# Reading a nanobody interface on YraA

A leucine in a loop of the putative cysteine protease YraA sits where all three CDRs of our starting nanobody meet the target. The structures and changes in binding described here are all computed; none has been measured.

Target sequence: MTAAASLQGVKVAILVADLFEQAELAEPRKALEAAGAQTVVVSPKAGEVQGLNHVQPGDTFKVDLSLADANAADFDALLLPGGVVNADALRTDPKAQEFARQIDRNGKPIAVICHGGWLLVSAGLASGHTLTSWPSLQDDIKNAGGTWVDREVVEDGNWISSRKPDDIPAFNRVLVERLARVH

Starting nanobody: QVQLVETGGGLVQPGGSLRLSCTASGFTLNGIFMNWVRQAPGKGLEWLSLIYGPGLFISYADSVKGRFTISRDNAKNTLYLQMNSLQPDDTAVYFCARAAGGSLSMNPDAFAHWGQGTQVTVSS

A model of the two together, with the target as the first chain:
């Protein structure tokens, strides 16, 4: 099987609200789809979500599935892009928290980058995990019972975490390899 | 149960200033986008500004950028619009508004919850 087909049949949920860091959705999606995976943009918002390139509005992205209609059992992995506003909105959404909990309970990979870890903190999932994030989340993670490390990518159990857009190549490599191992 | 009440409108001379208030009840301002919109006599709705959180994201229409400042007070659950250097073409009814789910939009047609509006008249 070629690298482009190594993830055939794998379905990945990408959970975002508005003003996510665009590269943290677009680049992992590109890598996953190049390897044969199907990606599904899941959002509490209907229609489209607005990406950000740092502080400037980027492209809009079609919402493939409403969070209200999403069933965690249908997915083989969860991708959580960052972006301060995106992560802040999701962490306060009870349906987003429960979706993350169900993915985690099912033992499926959770790939999280930048501020995306706020949702995992608010869902009560960080305790006992070693992970990385945007540096400003250190205290949140530690206070939630997690161990924060300053690394380009961290794999701990079913969690894969990275800090920022510069880490995306390493993040993508670990994510694709992990999903290929279990598929 | 969502209620928005604007106050602070009135008559002001060109070059003057006003501060509008919008008191929210039935929800907290955290985690949602709040907007100011106006409607001048005989004109359609014009989106002016939005704010998310205490200022994590703020945007302005070009027509008011540099003159108007959006802000909020969490303790009072109140949104503000400071309007400086007012001109006669700023005469309008001013509304605060949000989408049904509190999501980002700069299109007033997407807003589901509105205040009754407050009149601002700029005239010499």
């Amino acid at each position: 099987m070629t690298a482009a087909a190594s993830l055939q049949g794998v379905k990945v949920a990408i959970l975002v609200a508005d003003l996510f860091e665009q590269a943290e959705l677009a680049e992992p999606r590109k890598a996953l789809e190049a390897a044969g995976a199907q990606t599904v943009v899941v959002s509490p918002k209907a229609g489209e979500v607005q990406g950000l390139n740092h502080v400037q509005p980027g492209d809009t992205f079609k919402v493939d599935l409403s969070l209200a209609d999403a069933n965690a059992a249908d997915f083989d992995a969860l991708l959580l892009p960052g972006g301060v506003v995106n992560a802040d909105a999701l962490r306060t959404d009870p349906k987003a928290q429960e979706f993350a909990r169900q993915i985690d309970r099912n033992g499926k990979p959770i790939a999280v980058i930048c501020h995306g870890g706020w949702l995992l903190v608010s869902a009560g999932l960080a305790s006992g995990h070693t992970l990385t994030s945007w540096p400003s989340l250190q205290d949140d993670i530690k206070n939630a019972g997690g161990t924060w490390v300053d690394r380009e990518v961290v794999e701990d159990g079913n969690w894969i975490s990275s800090r920022k857009p510069d880490d995306i190549p390493a993040f993508n490599r670990v994510l694709v390899e992990r999903l290929a191992r279990v598929h | 149960q969502v209620q928005l009440v604007e106050t602070g409108g009135g008559l002001v001379q060109p070059g003057g200033s006003l501060r509008l208030s919008c008191t929210a009840s039935g929800f907290t301002l955290n985690g949602i986008f709040m907007n100011w919109v106006r409607q001048a006599p005989g004109k359609g709705l014009e989106w002016l500004s939005l704010i998310y959180g205490p200022g994590l994201f703020i945007s302005y229409a070009d027509s008011v950028k540099g003159r108007f400042t959006i802000s909020r007070d969490n303790a009072k659950n109140t949104l503000y619009l400071q309007m400086n250097s007012l001109q006669p073409d700023d005469t309008a009814v001013y509304f605060c508004a949000r989408a049904a789910g509190g999501s980002l939009s700069m299109n007033p047609d997407a807003f589901a919850h509105w205040g009754q509006g407050t009149q601002v008249t700029v005239s010499s």

Numbering is sequential along each chain, without an antibody scheme. That leucine is target Leu19, and binder Phe33 (CDR1), Phe57 (CDR2) and Leu104 (CDR3) all lean on it. Each variant is built on the current lead, the best design so far.

## 1. Positions 33 and 56

Binder phenylalanine 33 goes to leucine and leucine 56 to isoleucine; the originals rest on target Leu19 and Val84, respectively. Predicted affinity decreases relative to the starting design, which stays the lead. The variant has no reliable placement on the target, and neither replacement can be singled out.

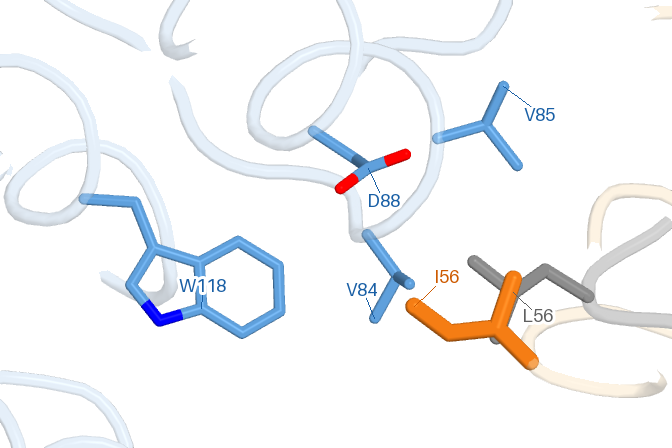
Leucine 56 to isoleucine, with the old side chain gray, the new one orange, and target Val84, Val85, Asp88 and Trp118 blue. Here and below, any dashes link polar atoms that lie close in one sampled model; the text counts only contacts that most of the models share.

## 2. Positions 31 and 33

In CDR1, glycine 31, which has no steady contact, goes to isoleucine, and phenylalanine 33, on target Leu19, to lysine. Predicted affinity is greatly reduced. No convincing complex emerges. A charge beside Leu19 is plausibly costly, though the added bulk at 31 may contribute.

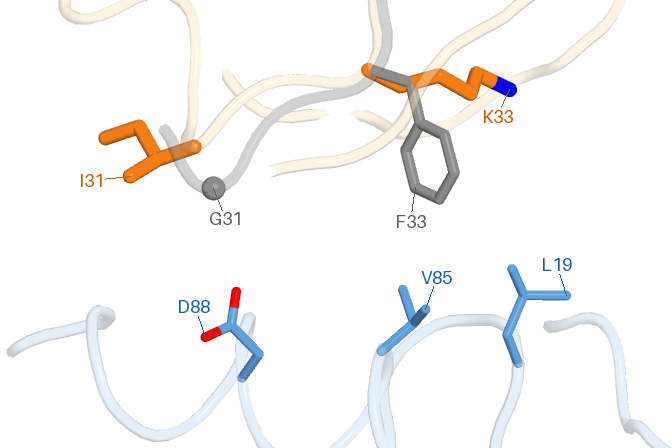
Glycine 31 to isoleucine and phenylalanine 33 to lysine, laid onto the earlier pose near target Leu19, Val85 and Asp88.

## 3. Position 102

Glycine 102 in CDR3, with no consistent partner on the target, goes to asparagine. Binding is predicted to weaken. The pose is uncertain, so contacts offer no explanation; perhaps this version of the loop needs glycine's flexibility.

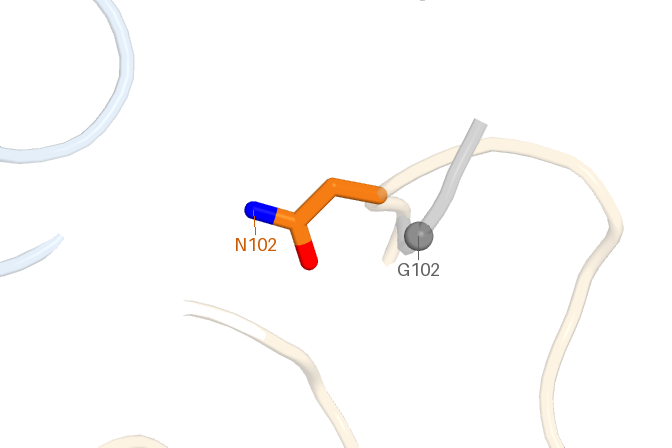
Glycine 102 to asparagine, with no target residue near enough to draw.

## 4. Positions 105 and 106

Binder serine 105 goes to proline and methionine 106 to phenylalanine; neither original steadily engages the target. Together the replacements favor predicted binding, and this variant becomes the current lead.

The pose shifts. Pro105 settles on target Asp18, Leu19 and Gln50, and Phe106 on Leu19, Gln50, Leu52 and Pro57. Binder Leu104 leaves Asp18 and Leu19, and Ser103 stops packing against target Lys45. In CDR2, Leu56 gains target Asp88, while Phe57 gains target Leu52 and Val55. Proline may stiffen the loop while the phenyl ring covers nonpolar surface, but the credit belongs to the pair.

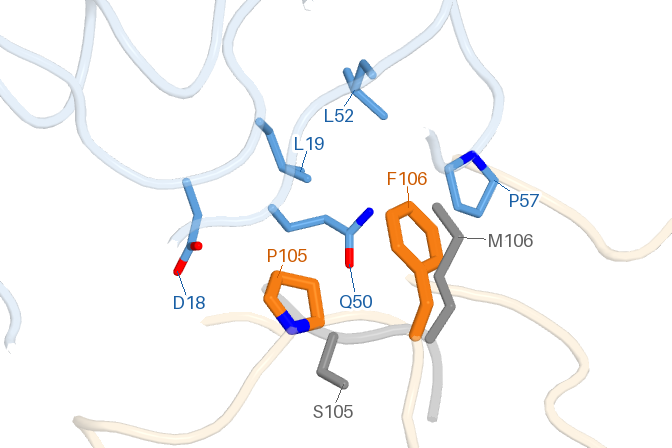
Serine 105 to proline and methionine 106 to phenylalanine, with the earlier binder laid onto the variant's pose by target Asp18, Leu19, Gln50, Leu52 and Pro57.

## 5. Position 52

Binder tyrosine 52 goes to leucine. The tyrosine lies against target Val85 and Asp88 and hydrogen-bonds to the aspartate. Computed affinity falls far below the current lead's. The variant cannot be placed reliably, probably because leucine supplies neither the flat ring nor the hydroxyl.

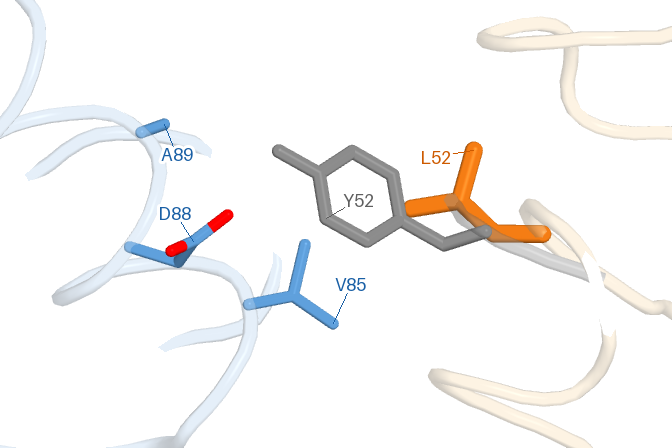
Tyrosine 52 to leucine beside target Val85, Asp88 and Ala89.

## 6. Positions 104 and 105

Binder leucine 104 goes to glutamate and proline 105 to serine. The leucine now lies across target Glu48, Val49, Gln50 and Thr60, and the proline on Asp18, Leu19 and Gln50. Modelled affinity is sharply reduced. No dependable pose remains. Repulsion from Glu48 and loss of proline's packing and rigidity are both plausible causes.

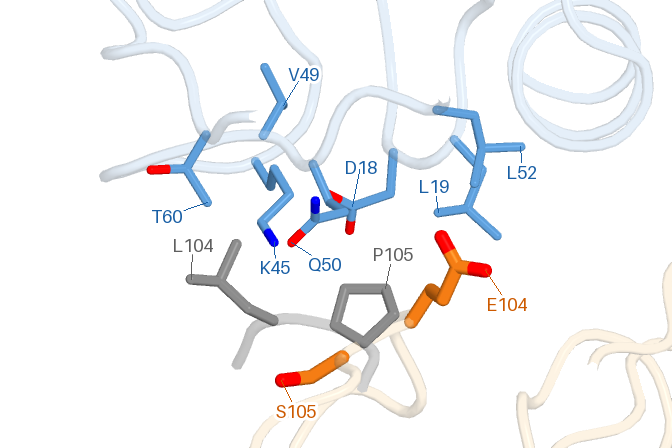
Leucine 104 to glutamate and proline 105 to serine, laid onto the earlier pose near target Asp18, Leu19, Val49, Gln50 and Thr60.

## 7. Position 56

Binder leucine 56, touching target Val84 and Asp88, goes to arginine. Binding is expected to weaken. Arginine finds no steady contact, despite the nearby aspartate. Binder Gly102 gains a backbone hydrogen bond to target Lys45, which apparently does not make up for the lost packing.

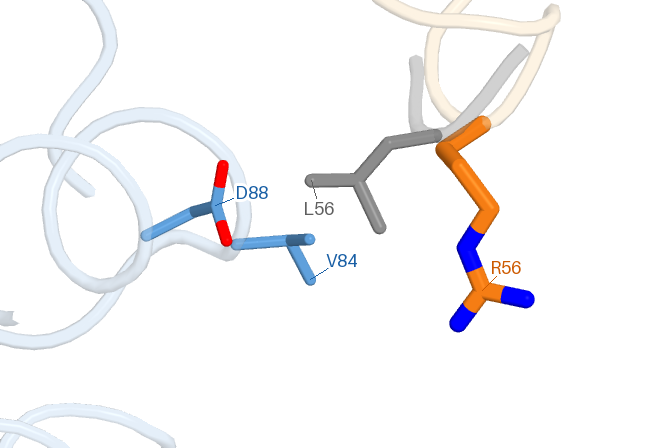
Leucine 56 to arginine near target Val84 and Asp88.

## 8. Positions 59 and 106

Binder serine 59, hydrogen-bonded to the backbone of target Val55, goes to leucine. Phenylalanine 106, on target Leu19, Gln50, Leu52 and Pro57, goes to isoleucine. Applied to the current lead, the pair disfavors predicted binding.

Leu59 reaches target Leu19, Leu52 and Val55, and binder Trp47 meets target Pro57. However, the serine's hydrogen bond disappears, Ile106 keeps only Gln50 and Pro57, and binder Phe57 loses Val55. The new packing seems worth less than what is lost, though either replacement could be responsible.

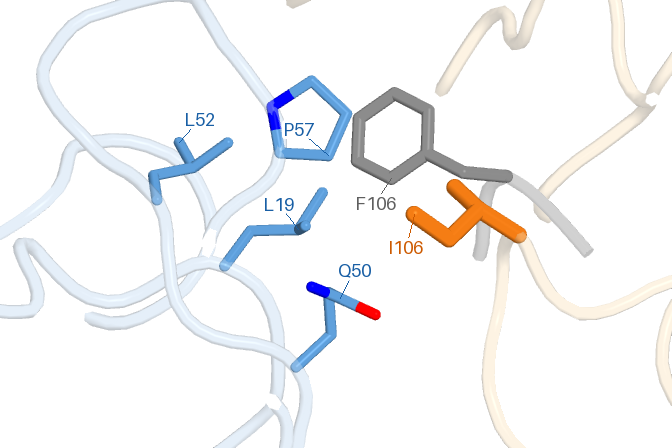
Phenylalanine 106 to isoleucine among target Leu19, Gln50, Leu52 and Pro57.

## 9. Position 33

Binder phenylalanine 33, now against target Leu19 and Val85, goes to histidine. Predicted affinity decreases relative to the current lead. Histidine retains only Leu19, and its polar ring is probably a poorer partner for that hydrocarbon side chain.

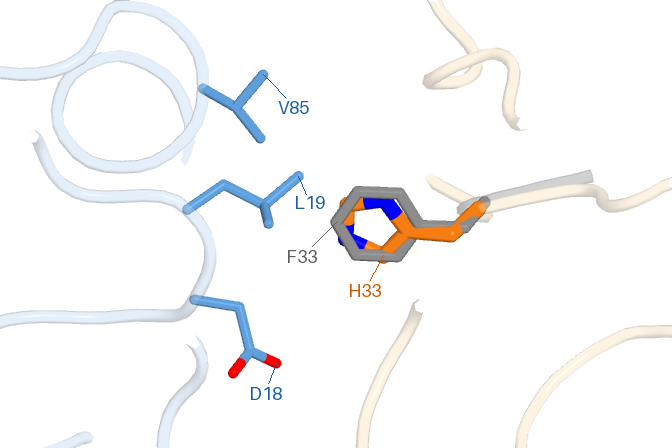
Phenylalanine 33 to histidine near target Asp18, Leu19 and Val85.

## 10. Position 57

Binder phenylalanine 57 goes to arginine, replacing a ring that touches target Leu19, Leu52, Val55 and Val85. Computed affinity drops steeply. The complex is no longer well defined, and the likely trouble is a charge on a patch of leucines and valines that cannot compensate for it.

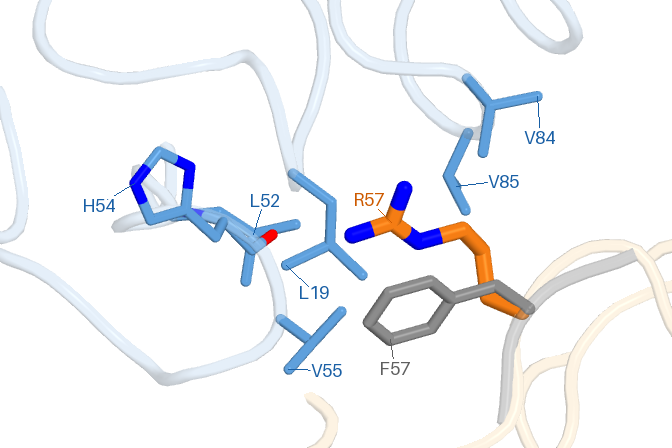
Phenylalanine 57 to arginine, laid onto the earlier pose among target Leu19, Leu52, His54, Val55, Val84 and Val85.

## 11. Position 52

Binder tyrosine 52, the partner of target Val85 and Asp88, goes to lysine. Binding is predicted to be much weaker. Lysine only grazes Val85 and forms no salt bridge with Asp88. Binder Phe33 loses Val85, and Leu56 loses Val84 and Asp88, although Trp47 gains target Pro57 and Gly102 a backbone hydrogen bond to target Lys45. The tyrosine appears to help seat its neighbors on this helical stretch.

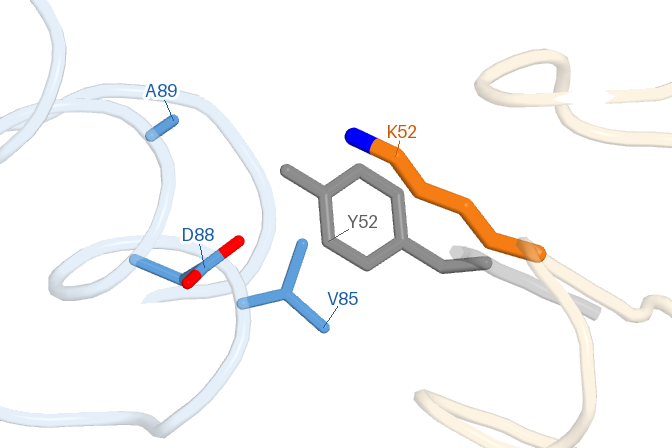
Tyrosine 52 to lysine beside target Val85, Asp88 and Ala89.

## 12. Position 33

Binder phenylalanine 33, on target Leu19 and Val85, goes to leucine, this time alone. The replacement favors predicted binding and is carried into the current lead.

Leu33 keeps Leu19 and gives up Val85, while binder Phe57 gains target Val84. Histidine also lost Val85, so that contact hardly seems decisive; a smaller side chain that stays nonpolar may let CDR2 settle better. The first variant paired this replacement with Ile56 and preceded the pose shift, and either difference could explain its opposite result.

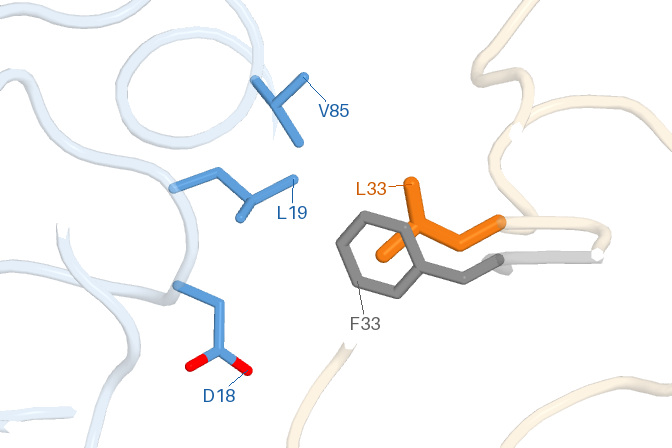
Phenylalanine 33 to leucine near target Asp18, Leu19 and Val85.

## 13. Position 57

Binder phenylalanine 57, now nestled among target Leu19, Leu52, Val55, Val84 and Val85, goes to tyrosine. Modelled affinity decreases relative to the current lead. Tyrosine hydrogen-bonds to the Val55 backbone and keeps the packing except at Val84. The new bond presumably fails to repay that loss and the cost of stripping water from the hydroxyl.

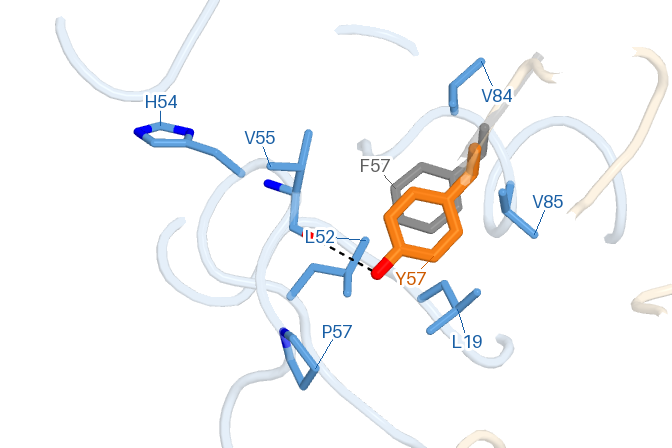
Phenylalanine 57 to tyrosine among target Leu19, Leu52, Val55, Val84 and Val85.

## 14. Positions 102 and 104

Binder glycine 102, which just brushes target Lys45 and Ala46, goes to aspartate. Leucine 104, on target Glu48, Val49, Gln50 and Thr60, goes to arginine. Predicted affinity is greatly reduced. There is no trustworthy pose to inspect. Both charges tried at 104 accompany large losses, suggesting that leucine's packing matters, but neither was tested alone.

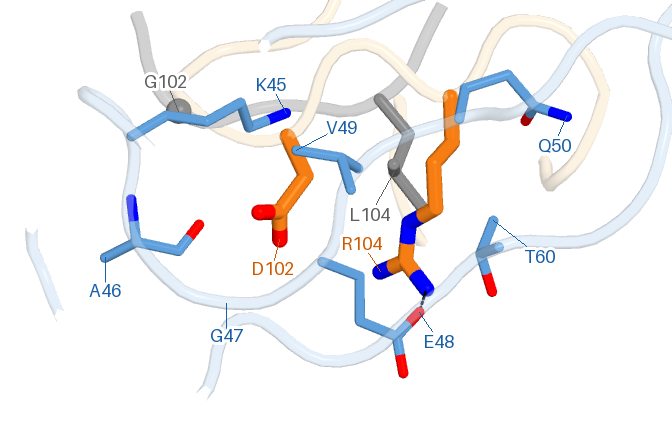
Glycine 102 to aspartate and leucine 104 to arginine near target Lys45 through Gln50 and Thr60.

## 15. Positions 102 and 103

Binder glycine 102, lightly touching target Lys45 and Ala46, goes to asparagine. Serine 103, whose backbone hydrogen-bonds to Lys45, goes to glycine. Binding is predicted to improve, and both replacements enter the current lead.

Asn102 makes a backbone hydrogen bond to Lys45, rests against Ala46 and hydrogen-bonds to that alanine's backbone. Gly103 preserves the existing bond to Lys45. Asparagine alone was unfavorable in the starting design, so its fit may depend on the shifted pose, the flexible glycine next door, or both.

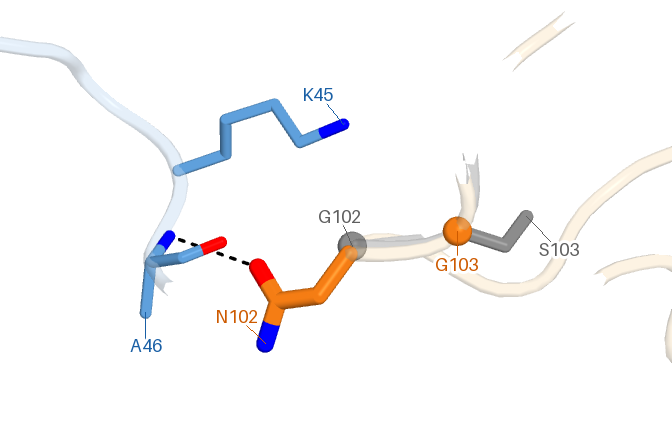
Glycine 102 to asparagine and serine 103 to glycine beside target Lys45 and Ala46.

## 16. Positions 52 and 102

Binder tyrosine 52, on target Val85 and Asp88, goes to lysine, and asparagine 102, bonded to target Lys45 and Ala46, to methionine. The pair strongly disfavors predicted binding. Lys52 again scarcely reaches Val85. Met102 keeps the backbone bond and lies against Lys45, but loses Ala46. Lysine alone caused a large drop earlier, so methionine's share is unclear.

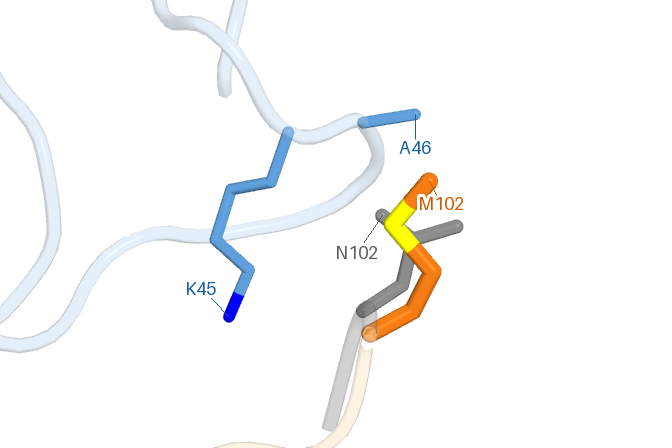
Asparagine 102 to methionine beside target Lys45 and Ala46.

## 17. Positions 32 and 56

Binder isoleucine 32, without a steady target contact, goes to serine, and leucine 56, on target Val84 and Asp88, to isoleucine. Predicted affinity roughly matches that of the current lead, which is retained. Ser32 also stays unengaged, and Ile56 only skims Val84. Reduced packing at 56 thus seems tolerable here, so arginine's earlier penalty may owe something to its charge or length.

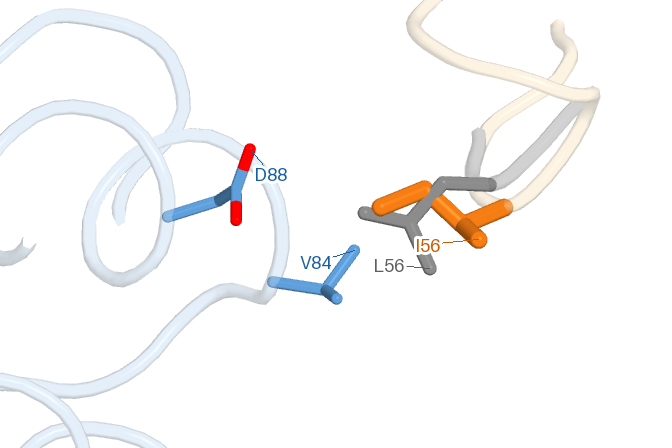
Leucine 56 to isoleucine near target Val84 and Asp88.

## What the target wants

The best design overall is variant 15, predicted to bind far better than the start, with a confidently modelled interface. It carries Leu33, Asn102, Gly103, Pro105 and Phe106.

Final nanobody: QVQLVETGGGLVQPGGSLRLSCTASGFTLNGILMNWVRQAPGKGLEWLSLIYGPGLFISYADSVKGRFTISRDNAKNTLYLQMNSLQPDDTAVYFCARAAGNGLPFNPDAFAHWGQGTQVTVSS

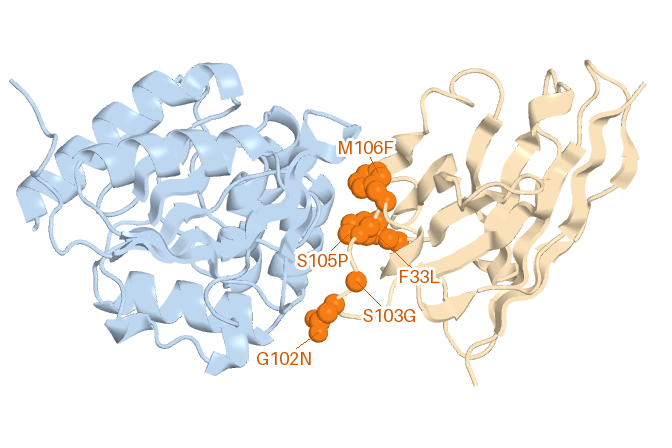
The whole final complex, with the target pale blue, the binder pale orange and side chains that differ from the start as orange spheres.

The predictions favor nonpolar cover around target Leu19: leucine at binder position 33, phenylalanine at 57, and proline with phenylalanine at 105 and 106. Against target Val85 and Asp88 they strongly favor binder Tyr52, which offers both a ring and a hydrogen bond. Nearby position 56 appears more forgiving, with leucine the safest choice tried.

Along the target's strands, the favored design keeps binder Leu104 against Glu48, Val49, Gln50 and Thr60. Its polar contacts with the target's loops come from Asn102 and Gly103 at Lys45 and Ala46, and from Ser59 at the Val55 backbone, though the support for all these comes from paired replacements.

The predictions argue against polar or charged side chains at 33 and 57, leucine or lysine at 52, arginine at 56 and, less certainly, either charge at 104. An opposite charge nearby or an added hydrogen bond is no assurance of better predicted binding, and a replacement disfavored in one setting can be worth revisiting once the pose or its neighbors change.